# A minibinder series against a putative transcriptional regulator

The starting design was an 83-residue minibinder that laid its second and third helices along a helical surface of the target, a putative transcriptional regulator.

Target sequence: MNEERYRPRYVIHVAAELIGVKTHTLRYYERSGLVKPQRSSGNIRLYSESDIETLRRVRSLMEDLGVNLAGVEVITNMLLKMNDLIKENEKLRAQLTRLQEGNL

Starting design: MSPRDRREVRRKERRVDRINRRVQRLLAAGDLRAALANAMTKAELLIEVSEVKGPDATEPAKEAAKTLEQVLDAIEEARRRRQ

Here is the predicted structure of the unmutated complex.
């Protein structure tokens, strides 16, 4: 991974402050499958900037719009499915383009 | 695609067009909960279309993701303004 946004950076207390929730809420989000922070060699949760941005969105959906956990999971799975479809199609297009150009 | 598949895809695409216009109106009106619900319905329909059309469906999948992300960004922006 080459993007700094995905580098594990924040322990749970710092992540909680950045998101605006309590640490037990972050543990709840993890148990619920909404985030999977990386672990340090000492088995300490480390959150990335990307994790923080995702979890701010989760908080807004749940606290401001009243979307329950099941609704957040549906939204997340839709985004993942769409991204997978996009990535697979881009890979196939790139392969087709290389074959067309390579046979020139 | 079979003729039946083609008719089903066209039906879903017409519904997507109507839903997309509704999402844009709801965003403009600030009705973020309704905008989200409609963007999710749009995404479901476009995922179904993408599965039938295969590689030719990259643009519908990108459109669905962009619309849903647009609504999610609006929700986060509204939260920041309250703080």
């Amino acid at each position: 991974m080459n993007e700094e946004r995905y580098r594990p950076r924040y322990v749970i207390h710092v992540a909680a402050e950045l998101i605006g929730v309590k640490t037990h809420t972050l543990r709840y989000y993890e148990r619920s499958g909404l985030v999977k922070p990386q672990r340090s060699s000492g088995n300490i949760r480390l959150y990335s900037e990307s994790d923080i941005e995702t979890l701010r969105r989760v908080r807004s959906l749940m606290e401001d719009l009243g979307v329950n956990l099941a609704g957040v999971e549906v939204i997340t799975n839709m985004l993942l499915k769409m991204n997978d479809l996009i990535k697979e199609n881009e890979k196939l297009r790139a392969q087709l383009t290389r074959l067309q150009e390579g046979n020139l | 695609m079979s003729p039946r598949d083609r008719r089903e895809v066209r039906r879903k695409e017409r519904r997507v067009d109507r839903i997309n216009r509704r999402v844009q109106r709801l965003l403009a009106a600030g009705d973020l909960r309704a905008a989200l619900a409609n963007a999710m319905t749009k995404a479901e329909l476009l995922i179904e279309v993408s599965e039938v059309k295969g590689p030719d469906a990259t643009e519908p999948a990108k459109e669905a993701a962009k619309t849903l992300e647009q609504v999610l960004d609006a929700i986060e922006e509204a939260r920041r303004r309250r703080q």

Binder Leu36, Met40, Leu68 and Leu72 covered a hydrophobic strip around target Ile75, Met78 and Leu79. Toward one end, binder Ile47 and Ala61 met target Met82 and Ile86, respectively. At the other, binder Arg79 and Arg82 formed salt bridges with an acidic patch. All structures and effects on binding were computed, and none was tested experimentally. Each variant was compared with its parent, the best design up to that point.

## G54Y

G54Y, placed in the starting design, shifted predicted binding very unfavorably. Binder Gly54 sat in a loop, just grazing target Asn89, and the tyrosine variant could not be positioned reliably on the target. Glycine allows backbone angles that other residues resist, so the loop may have needed that freedom. The replacement was dropped.

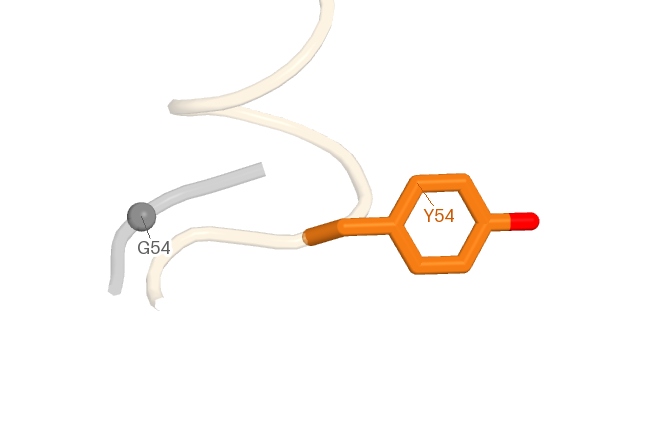
G54Y laid onto the parent's pose, with the old residue gray and the new orange; target residues, blue in other close-ups, were too distant to draw. Only one of the repeated predictions is pictured each time, with dashes for its possible hydrogen bonds; only those that persist from model to model count as bonds in the text.

## E44A

Predicted affinity for the E44A variant went up, and it became the parent. Both side chains at this helix 2 position only brushed target Met78, but binder Ala64 gained a contact with target Met82. Removing a charge beside the hydrophobic strip may have let the helices settle more comfortably.

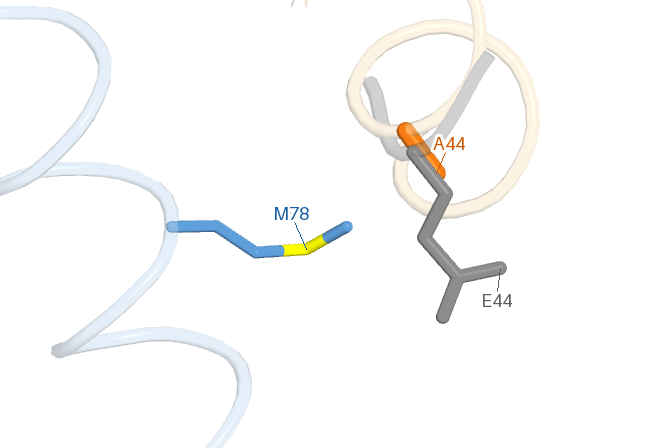
E44A beside target Met78.

## E69D

Modeled affinity after E69D was essentially unchanged. On helix 3, Glu69 had skimmed target Leu79, whereas Asp69 formed a salt bridge with target Arg57. Binder Met40 meanwhile lost target Val74, which may have offset any benefit. The parent kept Glu69.

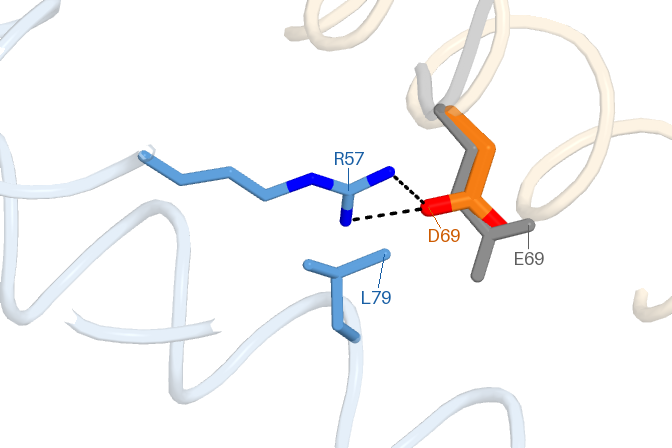
E69D with target Arg57 and Leu79.

## M40L

M40L shifted predicted binding unfavorably and was not kept. From helix 2, Met40 had spanned target Val74, Ile75 and Met78. Leucine missed Val74, and binder Leu36 and Ala64 lost target Ile75 and Met82, respectively. Methionine's longer, unbranched chain probably fitted this surface better.

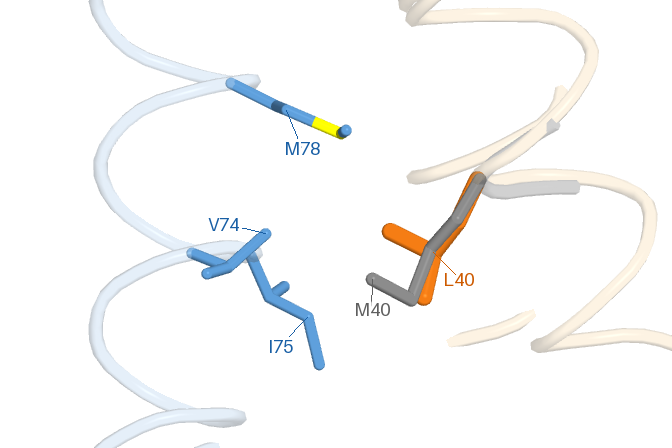
M40L facing target Val74, Ile75 and Met78.

## I47Y/T58Q

Predicted affinity for the I47Y/T58Q variant went down, so the parent stood. Ile47 on helix 2 had rested against target Lys81 and Met82, and Thr58 on helix 3 against target Asn89. Either larger side chain could have disturbed the fit, but the variant's placement was too uncertain to tell.

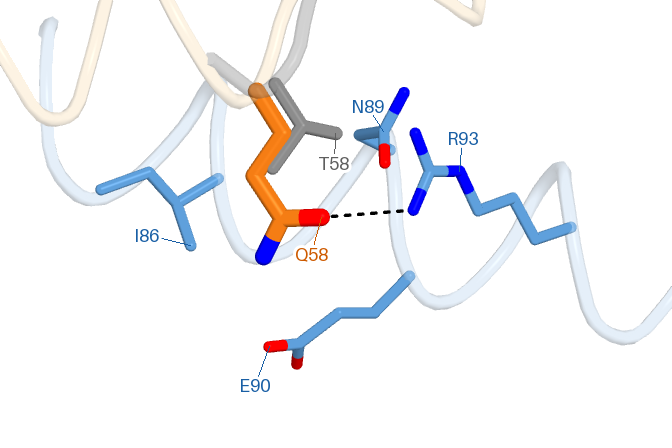
T58Q with target Ile86, Asn89, Glu90 and Arg93.

## L36E/K62I

Computed affinity after L36E/K62I was greatly reduced, and no dependable binding arrangement emerged. Leu36 on helix 2 had covered target Ile75, while Lys62 on helix 3 had lain along target Ile86 and paired with Glu90. A charge against the hydrophobic strip and the removal of a salt bridge were both plausible costs. Neither replacement was retained.

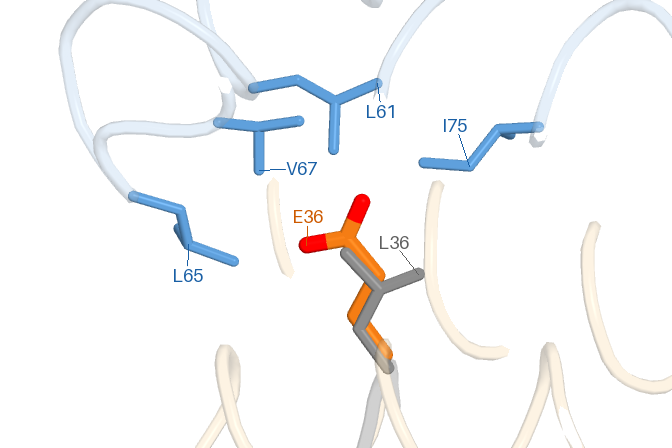
L36E laid onto the parent's pose, with target Leu61, Leu65, Val67 and Ile75.

## R33K/L68M

Adding R33K/L68M to the parent shifted predicted binding favorably, and both replacements were carried forward. On helix 2, Arg33's hydrogen bond to the backbone of target Leu65 gave way to a marginal contact from lysine. On helix 3, Leu68 had met target Leu79, whereas Met68 reached Met82. Binder Ala43 and Leu72 lost packing against target Met82 and Ile75, respectively, so the contacts did not readily explain the gain.

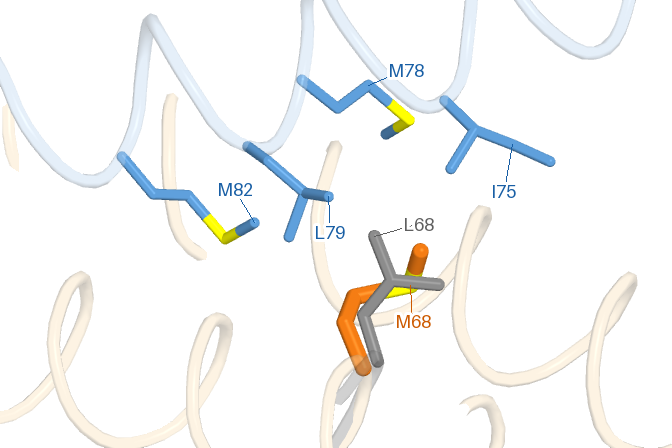
L68M with target Ile75, Met78, Leu79 and Met82.

## A43Q

Predicted affinity for the A43Q variant stayed about the same. Ala43 on helix 2 had scarcely reached target Met78 and Met82. Glutamine lay against both and hydrogen-bonded to the Met78 backbone, and helix 3 gained contacts with target Glu90 and Arg93. However, binder Ile47, Ala64 and Ala65 all lost target Met82, suggesting an even trade. Ala43 stayed.

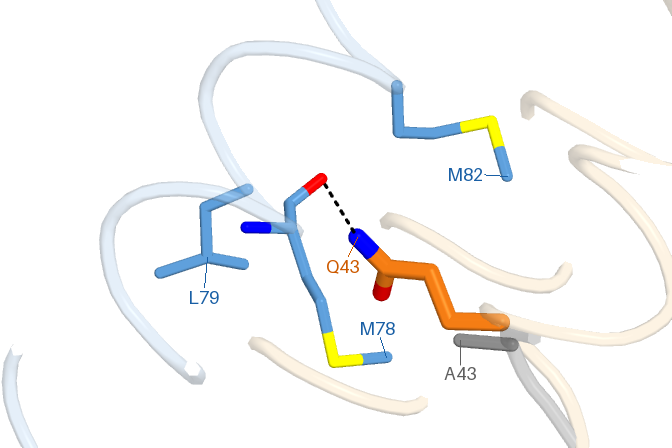
A43Q with target Met78, Leu79 and Met82.

## A61L

Modeled affinity after A61L improved, making this variant the parent. Like alanine, leucine at this helix 3 position contacted target Leu85 and Ile86, but it presumably buried more of their hydrophobic surface. Among other adjustments, binder Ala43 regained target Met82, binder Met68 moved from Met82 to target Leu79, and binder Glu51 lost its salt bridge with target Lys81.

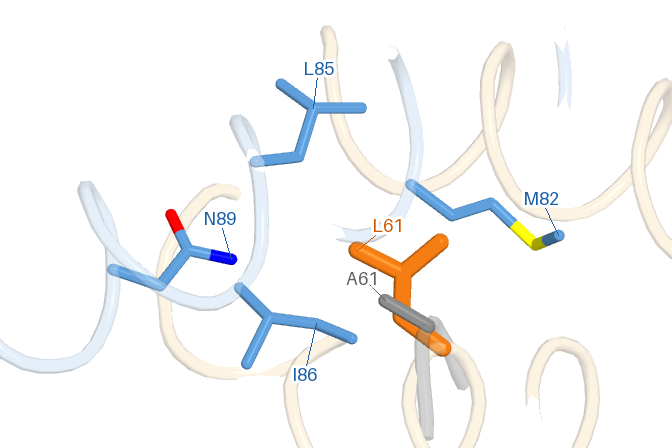
A61L with target Met82, Leu85, Ile86 and Asn89.

## E69N/E76V

E69N/E76V, both on helix 3, moved predicted binding in a favorable direction and passed into the parent. Glu69, by then salt-bridged to target Arg57, gave way to an asparagine that hydrogen-bonded to it. Glu76 had only skirted target Arg56 and Ser60, whereas Val76 nestled against Arg56 and Arg57. Arginine's nonpolar stem can accommodate a small hydrophobic neighbor, which may have helped, although neither replacement was tried alone.

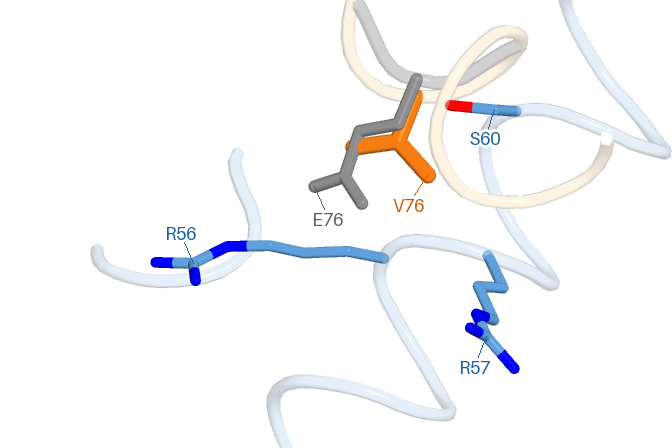
E76V with target Arg56, Arg57 and Ser60.

## L61F/V76M

Predicted affinity for the L61F/V76M variant fell sharply, and it was set aside. Binder Leu61 had fitted against target Leu85 and Ile86, and binder Val76 against target Arg56 and Arg57. Extra bulk at either site might have pushed helix 3 away, but there was no trustworthy model of the new contacts.

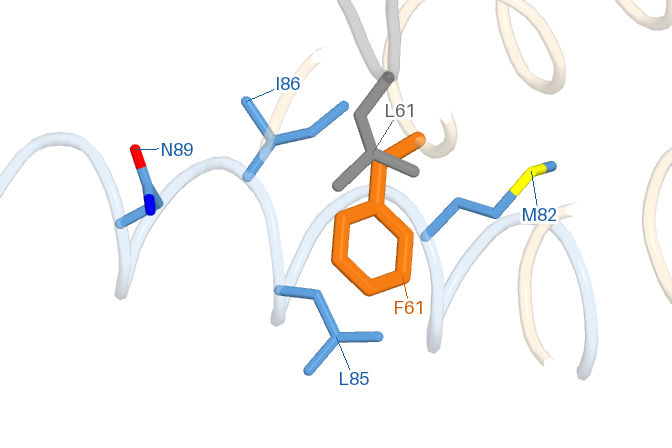
L61F with target Met82, Leu85, Ile86 and Asn89.

## I75M/R79Q

Computed affinity after I75M/R79Q was reduced, leaving the parent in place. On helix 3, Met75 kept isoleucine's contact with target Leu65 but lost Ser60. Binder Arg79, although near the like-charged target Arg59, had formed salt bridges with target Glu63 and Asp64, whereas glutamine only grazed Asp64 and Leu65. Binder Val76 picked up those last two residues, but binder Leu36 and Leu72 lost hydrophobic contacts. Both lost charge pairing and looser packing may have contributed.

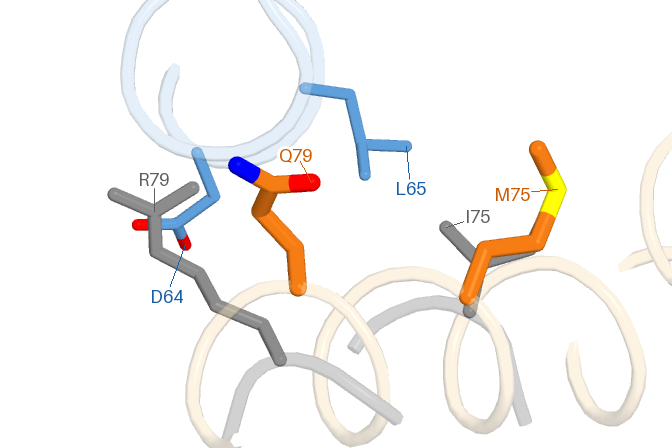
I75M/R79Q with target Asp64 and Leu65, the parent laid onto the variant's pose.

## P55A/L61F

P55A/L61F shifted predicted binding strongly for the worse and was discarded. Early in helix 3, Pro55 had contacted target Asn89 and Leu92 and made a backbone hydrogen bond to Arg93. Alanine hardly reached Asn89 and Arg93. Binder Phe61 added target Met82 to leucine's contacts, while binder Ile47 lost it. Both variants carrying Phe61 fared badly, which suggested crowding by the ring, though each had a second replacement that could have been responsible.

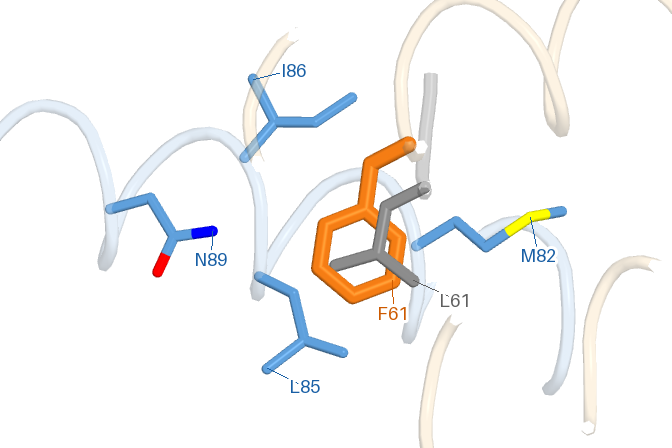
L61F in the P55A/L61F variant, with target Met82, Leu85, Ile86 and Asn89.

## K33L/R79Y

Predicted affinity for the K33L/R79Y variant dropped steeply, with no convincing placement on the target. Binder Lys33 had leaned on target Leu65, and binder Arg79 had paired with target Glu63 and Asp64. Tyrosine, like glutamine earlier, could not supply those salt bridges, a plausible cause that could not be separated from K33L. The parent was retained.

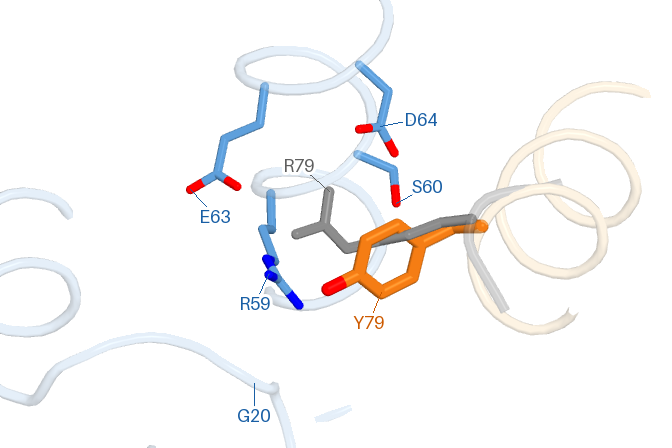
R79Y laid onto the parent's pose, with target Gly20, Arg59, Ser60, Glu63 and Asp64.

## L72A/R80E

Modeled affinity after L72A/R80E was much lower, and the pair was rejected. From helix 3, Leu72 had reached target Arg57, Leu61 and Ile75, while alanine kept only Arg57. Binder position 80 had no persistent target contact in either form. Lost hydrophobic packing was therefore the likelier explanation, though the charge reversal could also have mattered.

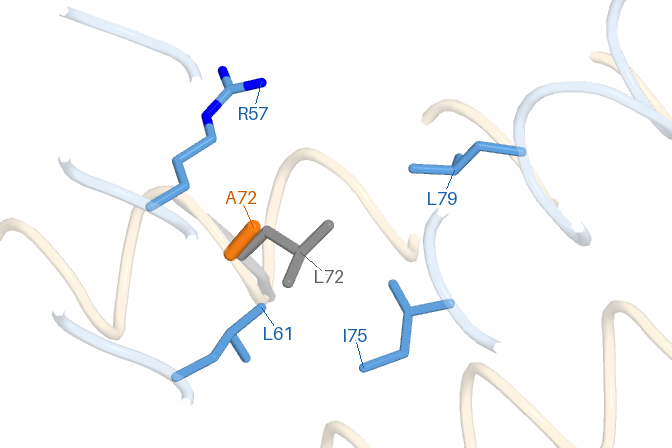
L72A with target Arg57, Leu61, Ile75 and Leu79.

## M40S/G54I

M40S/G54I produced a large unfavorable shift in predicted binding and went no further. Binder Ser40 kept methionine's contact with target Met78 but lost Ile75. In the loop, Ile54 brushed target Leu92 as well as Asn89, while nearby binder Thr58 lost its hydrogen bond to Asn89 and its contact with target Arg93. Given the earlier single replacements at both positions, either thinner packing or a strained loop could have hurt.

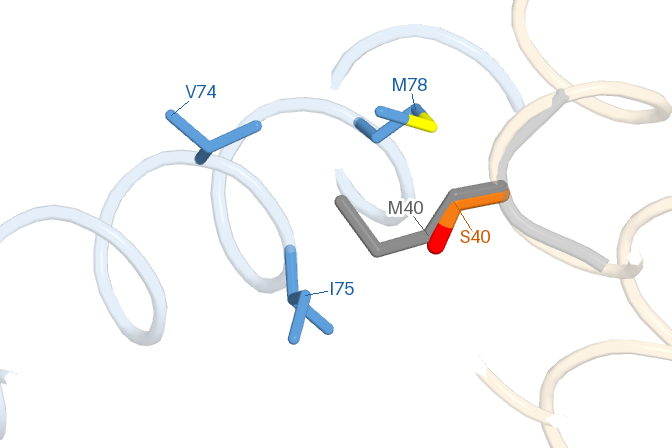
M40S facing target Val74, Ile75 and Met78.

## Q83Y

Predicted affinity for the Q83Y variant held roughly level. Neither side chain at the binder's C-terminus engaged the target consistently, which probably explained the indifference. Binder Thr58 lost its contact with target Arg93 at no evident cost, and Gln83 was kept.

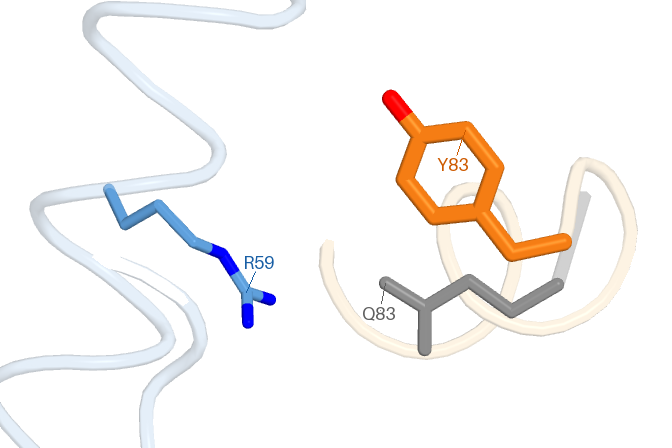
Q83Y with target Arg59.

## R33K/E44A/A61L/L68M/E69N/E76V

The best design overall combined these six replacements and was predicted to bind far better than the starting design, with a confidently modeled interface.

Final sequence: MSPRDRREVRRKERRVDRINRRVQRLLAAGDLKAALANAMTKAALLIEVSEVKGPDATEPLKEAAKTMNQVLDAIVEARRRRQ

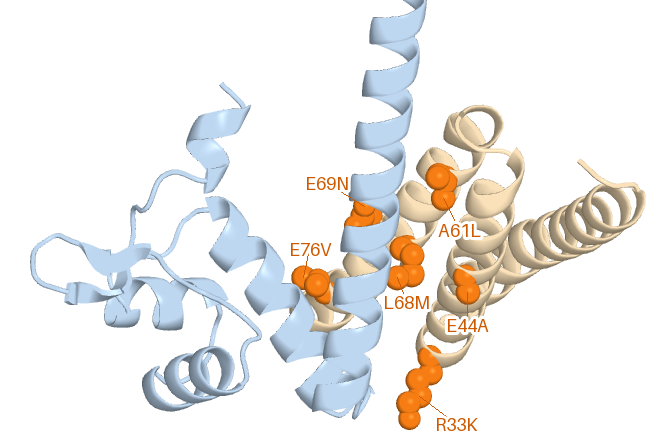
The final complex, with the target pale blue, the binder pale orange and side chains that differed from the start as orange spheres.

The predictions favored a hydrophobic center, with binder Leu36, Met40, Ile47, Leu61, Met68 and Leu72 covering the target strip from Ile75 to Ile86. Shape appeared to matter: methionine outperformed leucine at binder position 40, and leucine outperformed alanine at 61. Beside the strip, alanine was preferred to glutamate at 44.

At one end, the favored binder presented Asn69 and Asp73 as polar partners for target Arg57, a compact Val76 against target Arg56 and Arg57, and positive Arg79 and Arg82 to the target's acidic Glu63 and Asp64 patch. At the other, it kept Gly54 in the loop, Pro55 and Thr58 against target Asn89 and Arg93, and Lys62 paired with target Glu90.

The predictions argued against bulk at binder position 54. On the less certain evidence of paired replacements, they also disfavored aromatic rings at 47 or 61, a negative charge at 36, alanine at 55 or 72, and a neutral residue at 79. New polar contacts brought no predicted gain when packing around the target's hydrophobic center was traded away, as with Gln43 and Asp69 in the binder.